User: My target is the bacterial endoribonuclease YoeB, and the binder is a nanobody.

Target sequence: MRLVFEDQGWEDYTSWLKNDRKMLARINRLIEDVKRDPFTGIGKPEPLKYHLPGVWSRRIDDEHRLVYLVTDKEVVILAARYHY

Starting nanobody: EVQLVESGGGVVQPGGSLRLSCAASGFTFSRSLMYWYRQAAGIERELIASINKGGSTSYVKSVKGRFTISRDNSENTMYLQMNSLRAEDTGLYYCAKIGRRKGPGGGPGPRYYFYWGQGTLVTVSS

Backbone model:
Amino acid sequence: MRLVFEDQGWEDYTSWLKNDRKMLARINRLIEDVKRDPFTGIGKPEPLKYHLPGVWSRRIDDEHRLVYLVTDKEVVILAARYHY
Amino acid sequence: EVQLVESGGGVVQPGGSLRLSCAASGFTFSRSLMYWYRQAAGIERELIASINKGGSTSYVKSVKGRFTISRDNSENTMYLQMNSLRAEDTGLYYCAKIGRRKGPGGGPGPRYYFYWGQGTLVTVSS
Repeated sequence: MRLVFEDQGWEDYTSWLKNDRKMLARINRLIEDVKRDPFTGIGKPEPLKYHLPGVWSRRIDDEHRLVYLVTDKEVVILAARYHY
Repeated sequence: EVQLVESGGGVVQPGGSLRLSCAASGFTFSRSLMYWYRQAAGIERELIASINKGGSTSYVKSVKGRFTISRDNSENTMYLQMNSLRAEDTGLYYCAKIGRRKGPGGGPGPRYYFYWGQGTLVTVSS
């Protein structure tokens, strides 16, 4: 499955590089687990089906979520900072 | 203002074909990931196809091989070619784009939502 960043997802992801390596490591673990299985695993994966059909969320921490879309070929990272 | 306007729906026999169009305005279409969704009566909208800015496409299993998503960036238009239509393809077809608004006061805390068109009805009558 290919990993794709939408512009905002990339901006969020790279925003962690300067100041929070622990957070970036957490996000990287979540992304690897999404690539393994988009629907089960760490971070309490949940669908946002009523608001954003086909879009899923995993918890980074209390304030932040990894938000992603799953297709047959790709996982598209929509956000990696703040939450829905 | 983002606007999406679907067209091309109609009534068709099983095994027939239709071509849907999605005219887009109010955003940089050529840089946007675009989607087709459909909604049968009494069911939530379901994703059926997507196309990224580079033209790479993805489909759900139920339409793969029968439907083709495409885009024309010079006309700000996305298409869905639907072949070998079946009764279960009946529904309202929407094009969609994910958008983001800033939180209250323009600060951090984005909200994510789809922009949708009005939908175009496809009826496959047996």

What is the site like?

Advisor: It combines nonpolar strand residues of YoeB, including V4, V67, L69, V76 and L78, with a helix carrying D7, Q8 and D12 and loops around L52, T71 and Y82. Numbering is sequential along each chain rather than by an antibody scheme. All structures and binding outcomes here are computed, not measured. Each mutant is compared with the best design so far, called the reference.

User: What does S58→M do to the starting nanobody?

Advisor: S58, in CDR2, hydrogen-bonds to target T71 and D72 and rests against T71. Predicted affinity rises with methionine, so this mutant becomes the reference. M58 keeps only the packing against T71, while binder Y35 and Y37 gain contact with target L52. Some other contacts disappear, so the benefit may come from a small resettling of the interface.

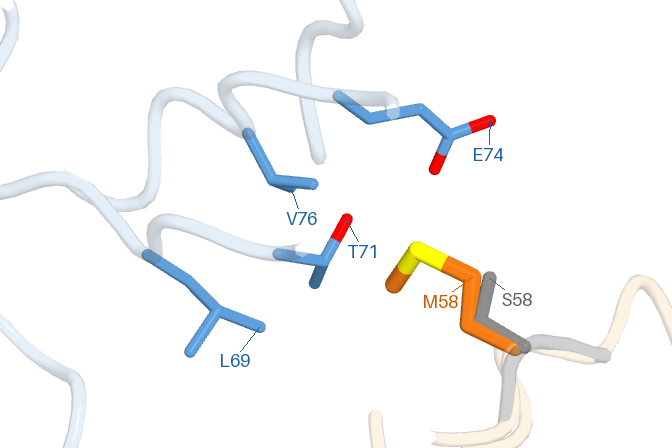
S58→M near target T71, with the old binder laid onto the new pose, the old side chain in gray, the new in orange and target residues in blue. The close-ups each come from a single predicted structure, whose polar contacts are dashed; the text counts only contacts that most of the models share.

User: What about R100→E with R111→Q?

Advisor: In CDR3, R100 forms a salt bridge with target D12, hydrogen-bonds to the R81 backbone and lies against Q8 and Y82. Binder R111 only grazes target H83. The pair is expected to hurt badly, and no reliable placement emerges. Glutamate near D12 plausibly turns attraction into repulsion, though the two mutations are not separated.

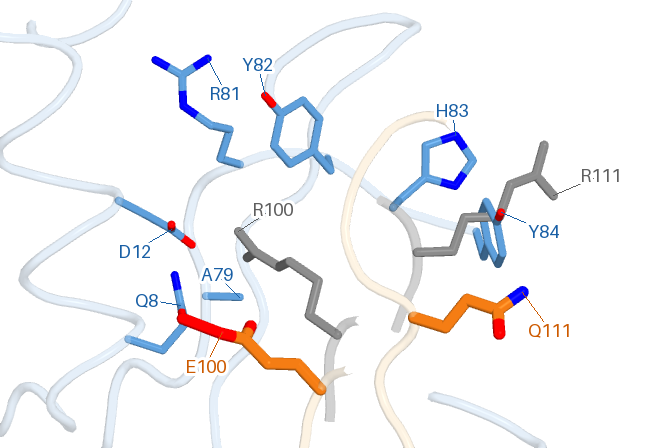
R100→E and R111→Q with target Q8, D12, R81, Y82 and H83.

User: And P110→G?

Advisor: This CDR3 proline sits against target Y82. The mutant outperforms the reference in silico and replaces it. G110 only skims target Y82 and H83, but the backbone of binder G106 gains a hydrogen bond to Y82. Glycine may let the loop adopt a shape that proline restricts.

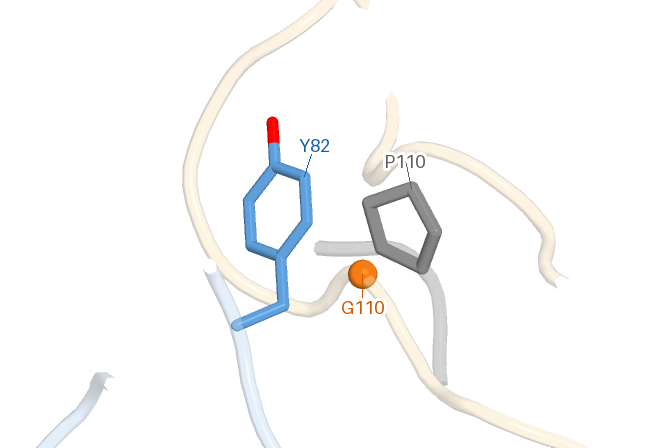
P110→G beside target Y82.

User: How does K102→D fare?

Advisor: K102, in CDR3, forms a salt bridge with target E11. Predicted affinity falls, so lysine stays. Aspartate finds no lasting partner, probably because a short, negative side chain is poorly suited to this acidic part of the target.

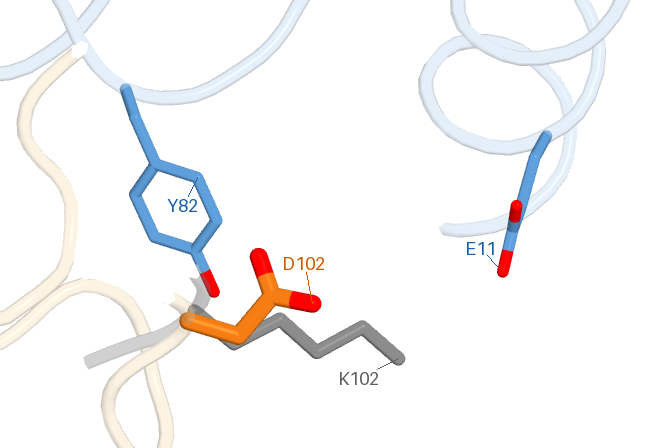
K102→D with target E11 and Y82.

User: What happens with N52→S?

Advisor: Binder N52, in CDR2, hydrogen-bonds to target E6. The mutation is expected to reduce affinity and is dropped. Serine makes no stable contact, perhaps because it is too short, and packing against target L69 and L48 is lost elsewhere.

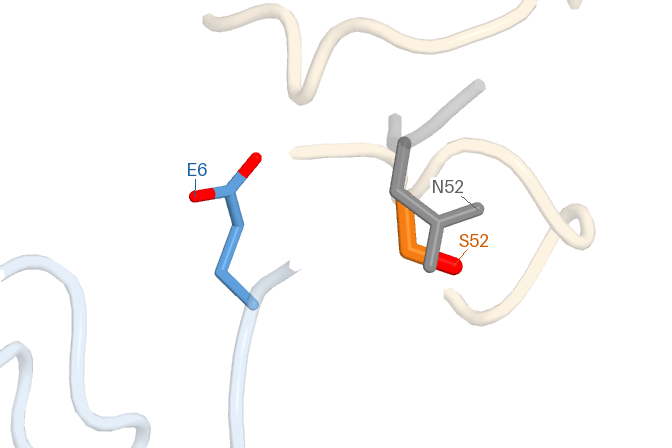
N52→S beside target E6.

User: And next door, K53→Y?

Advisor: K53 lies against target D7 and forms a salt bridge with it. Predicted affinity falls sharply, and the mutant has no dependable pose. Losing the charge pair is a likely cause, though the bulky ring may also fit poorly.

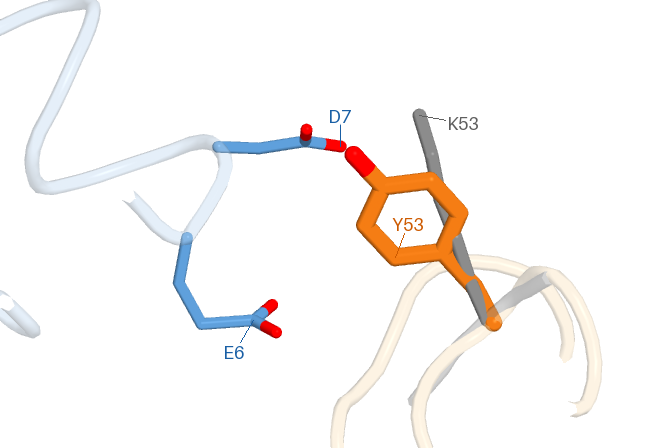
K53→Y near target E6 and D7, with the mutant laid onto the earlier design's pose.

User: What does Y35→D do?

Advisor: Y35, in CDR1, contacts target L52. This mutant greatly underperforms in silico and cannot be placed with confidence. Burying a charge beside leucine would cost aspartate its surrounding water without supplying a partner, which may explain the result.

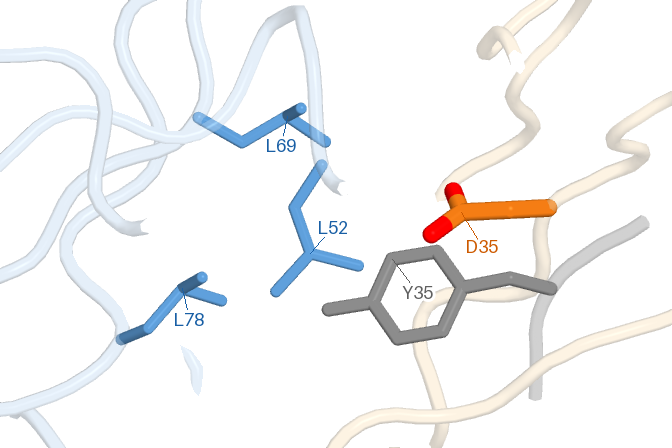
Y35→D among target L52, L69 and L78.

User: How about G106→V with F114→Y?

Advisor: Both are in CDR3. The G106 backbone hydrogen-bonds to target Y82, and F114 nestles among target L48, H51, L52 and Y84. Together the mutations are expected to hurt, and neither is kept. V106 has no persistent contact, Y114 retains only H51 and L52, and binder Y112 loses its packing with Y82. Either a stiffer loop or the added hydroxyl could be responsible.

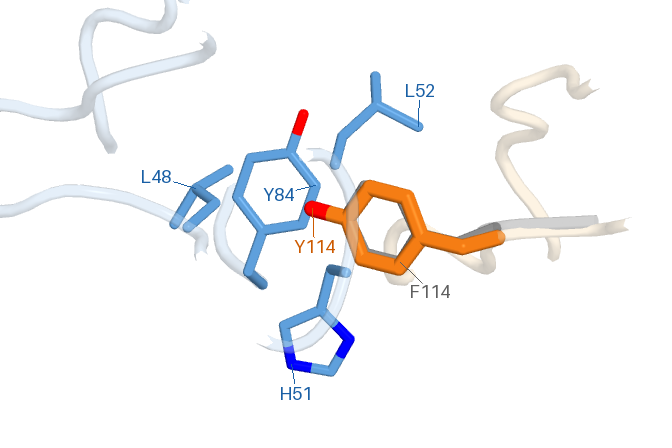
F114→Y among target L48, H51, L52 and Y84.

User: What about Y112→Q?

Advisor: This CDR3 tyrosine touches target V67, A79, Y82, H83 and Y84, and hydrogen-bonds to the backbones of R81 and Y82. With glutamine, predicted affinity falls. Q112 preserves those bonds and adds a backbone one to H83, but its packing shrinks to H83 and Y84. The ring's broad surface therefore seems to supply something that hydrogen bonds do not replace.

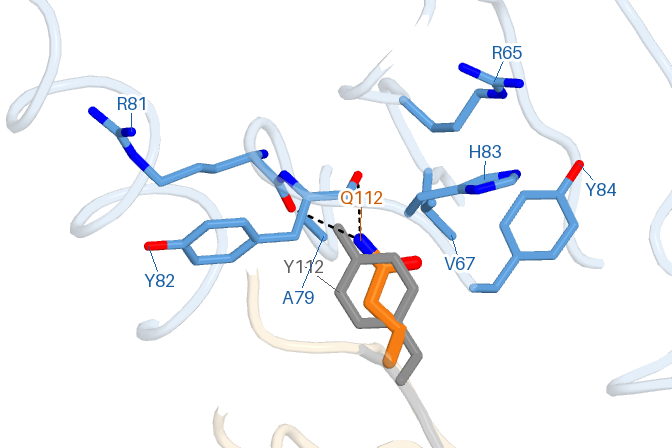
Y112→Q with target V67, A79 and R81 through Y84.

User: And F114→M?

Advisor: F114 again starts among target L48, H51, L52 and Y84. The mutant underperforms in silico, so phenylalanine remains. The pose shifts, and methionine holds on to L52 alone. Being nonpolar is apparently not enough, and a flat ring probably fills this space better.

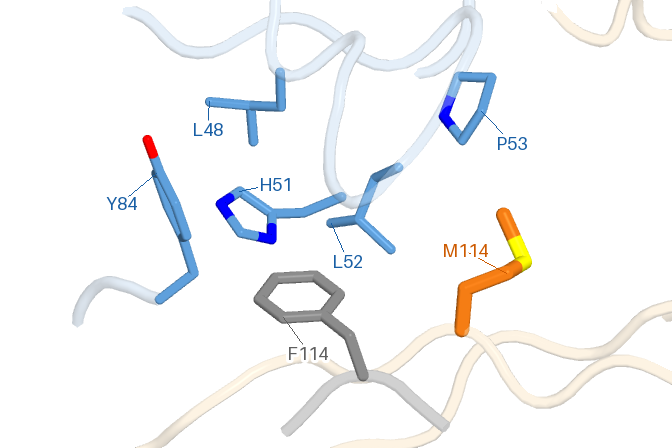
F114→M with target L48, H51, L52, P53 and Y84.

User: What comes of Y35→L with M58→S?

Advisor: Y35 rests on target L52, and M58, which here returns to its starting serine, on target T71. The pair is expected to enhance affinity and gives the new reference. Both contacts persist. Binder R31 gains a salt bridge to target D7, and binder L33 gains a backbone hydrogen bond to E6 and contact with L69, although the bond from binder G106 to Y82 goes. The smaller leucine may let CDR1 settle closer, but neither mutation can be credited alone.

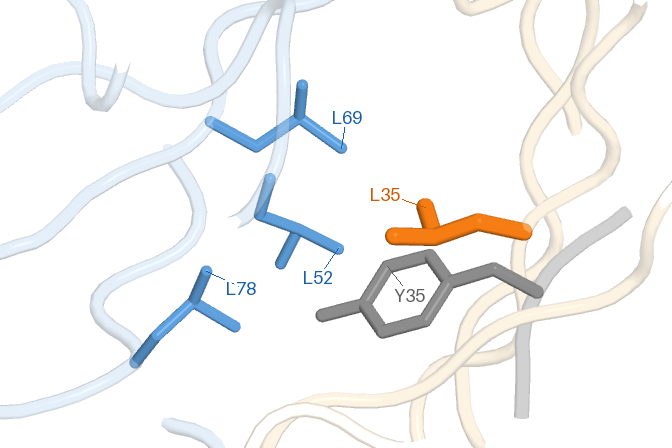
Y35→L among target L52, L69 and L78.

User: How does R100→K compare?

Advisor: R100 still pairs with target D12, bonds to the R81 backbone and touches Q8 and Y82. Predicted affinity falls steeply. Lysine keeps the charge but holds none of these contacts steadily, and binder L35 and I98 lose touch with target L52. Arginine's flat guanidinium group, which donates hydrogen bonds in several directions, probably bridges helix and loop in a way lysine cannot.

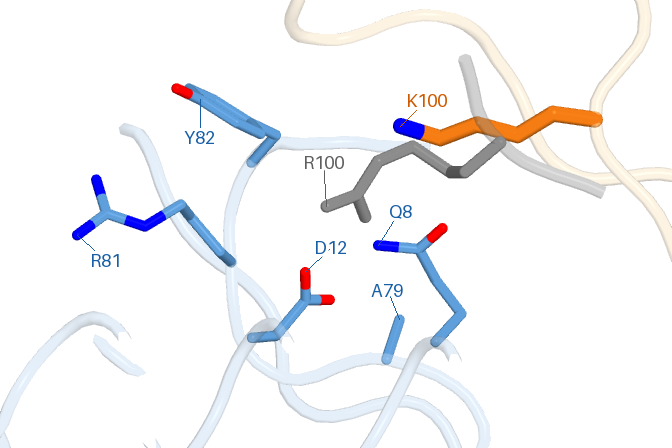
R100→K with target Q8, D12, R81 and Y82.

User: What about R31→K with R100→N?

Advisor: R31, in CDR1, forms a salt bridge with target D7, while R100 links D12, Q8, R81 and Y82. This combination is expected to reduce affinity greatly. In a shifted pose, K31 merely brushes target E6 and D7, and N100 hardly reaches Q8. Given the lysine result at 100, losing that arginine could suffice, leaving the role of R31→K uncertain.

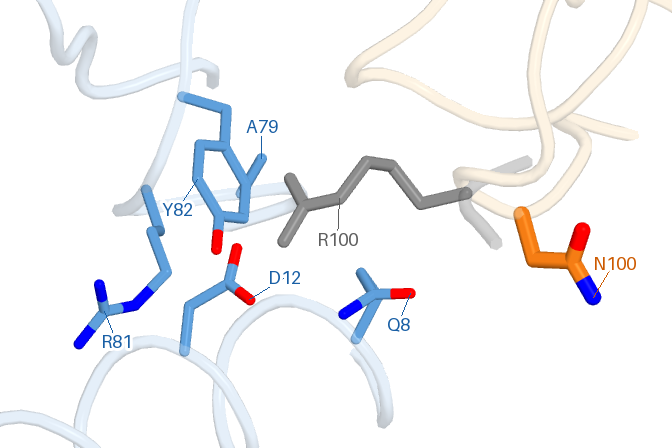
R100→N with target Q8, D12, R81 and Y82.

User: And R31→K with Y112→F?

Advisor: R31 pairs with target D7, and Y112 bonds to the target's R81 backbone while touching V67, A79 and Y82 through Y84. The mutant underperforms by a wide margin in silico. The binder moves and K31 has no regular partner. F112 gains target L52 and L78 but loses Y82, H83 and the hydrogen bond. The missing hydroxyl may have positioned the ring, though the lost salt bridge could matter as much.

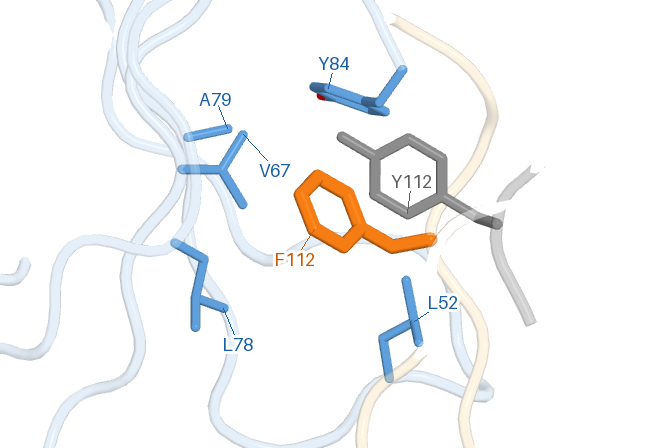
Y112→F near target L52, V67, L78, A79 and Y84, with the old binder laid onto the new pose.

User: What does G109→M do?

Advisor: G109, in CDR3, makes only glancing contact with target Y82. Methionine is expected to hurt and is not kept. It touches Y82 just as lightly, while binder L33 loses target L69 and L78. The local contacts do not explain the result.

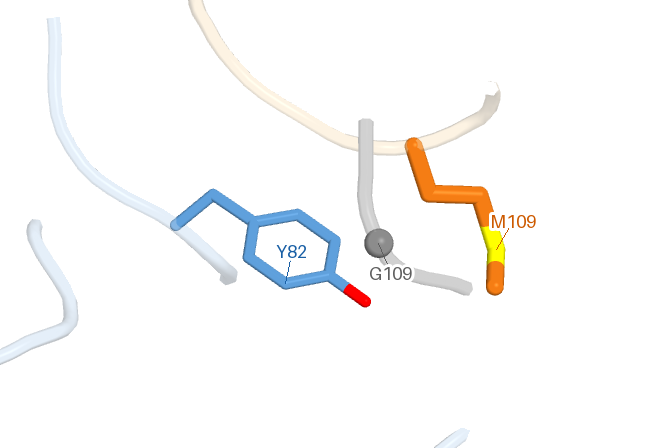
G109→M beside target Y82.

User: How about S58→T?

Advisor: S58 sits against target T71. Predicted affinity falls, so serine stays. Threonine keeps that contact, but binder N52 loses a hydrogen bond to target E74, binder L33 loses L69 and L78, and binder K64 approaches the similarly charged target K73. Since the larger methionine is favored in an earlier background, branching near the backbone is a likelier problem than size.

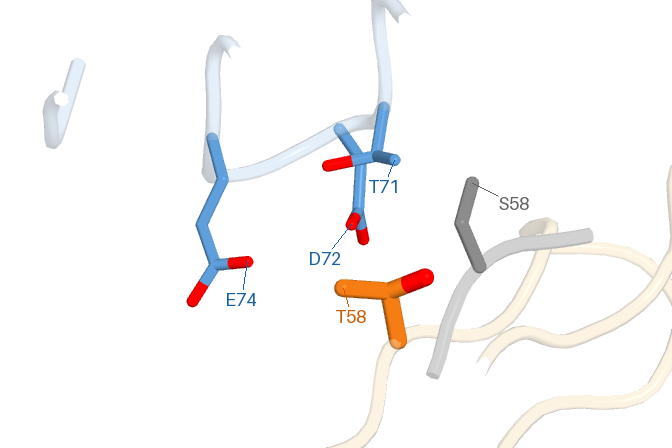
S58→T near target T71, D72 and E74.

User: And R100→G?

Advisor: This removes the side chain that engages target Q8, D12, R81 and Y82. It is expected to hurt severely. Glycine makes no sustained contact, the pose shifts, and binder R101 takes over Q8 and the D12 salt bridge. That appears to be a poor substitute, as binder L33 also loses its bond to target E6 and its contacts with L69 and L78.

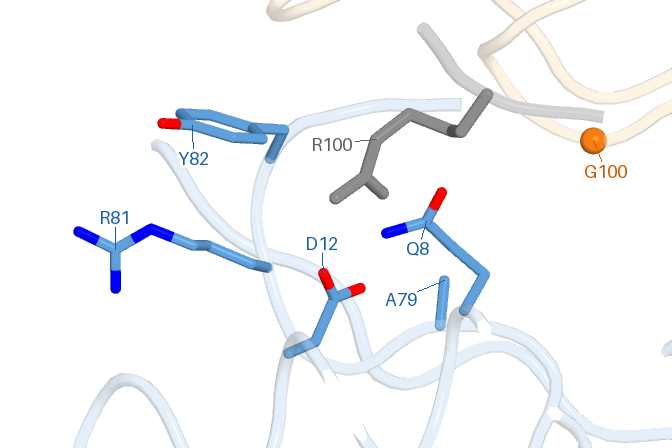
R100→G with target Q8, D12, R81 and Y82.

User: What happens with N52→R?

Advisor: In the current reference, N52 hydrogen-bonds to target E74. Predicted affinity rises, and the mutation is carried forward. Arginine forms a salt bridge with E74 and lies across target V4 and V76. Its reach and charge seem to outweigh both the nearby positive target R2 and the loss of a hydrogen bond from binder S56 to E74.

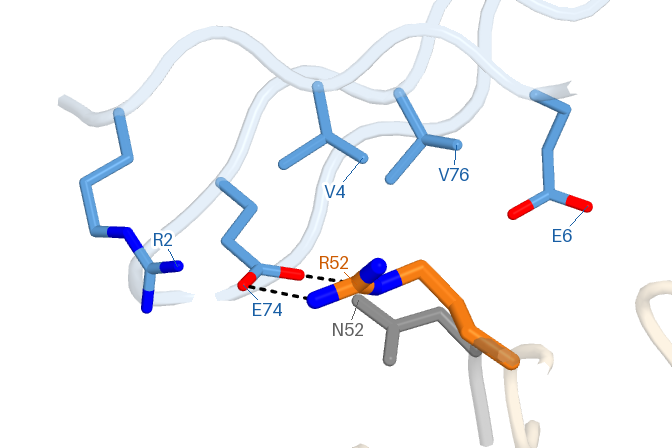
N52→R with target R2, V4, E6, E74 and V76.

User: Which design comes out best overall?

Advisor: The one carrying Y35→L, N52→R and P110→G, with serine back at 58. It far outperforms the start in silico, and its interface is predicted with confidence.

Its sequence: EVQLVESGGGVVQPGGSLRLSCAASGFTFSRSLMLWYRQAAGIERELIASIRKGGSTSYVKSVKGRFTISRDNSENTMYLQMNSLRAEDTGLYYCAKIGRRKGPGGGPGGRYYFYWGQGTLVTVSS

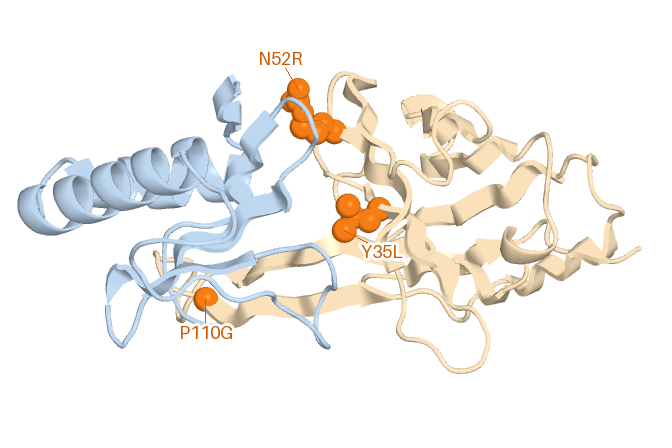
The whole final complex, with the target in pale blue, the binder in pale orange and side chains that differ from the start as orange spheres.

User: So what does this target want from a binder?

Advisor: The predictions favor positive side chains facing its acidic residues. The clearest case is arginine at binder position 100, linking target D12 to the R81 backbone, where even lysine is no substitute. They also favor lysine at 53 for target D7, lysine at 102 for E11 and arginine at 52 for E74 and the nearby valines. Binder R31 pairs with D7 too, although it is never changed alone.

For packing, they favor tyrosine at 112 against the target's C-terminal stretch and phenylalanine at 114 among target L48, H51, L52 and Y84. Position 35 suits a hydrophobic residue such as leucine beside target L52. Binder L33 covers target L69 and L78, and framework Y37 and W116 cover L52 and P53, though these positions are not varied. In CDR3, glycine is preferred to methionine at 109 and to proline at 110.

The models argue against acidic residues at binder positions 35 and 102, shorter side chains at 52 and 100, tyrosine at 53, threonine at 58, and replacing the rings at 112 and 114 with flexible chains.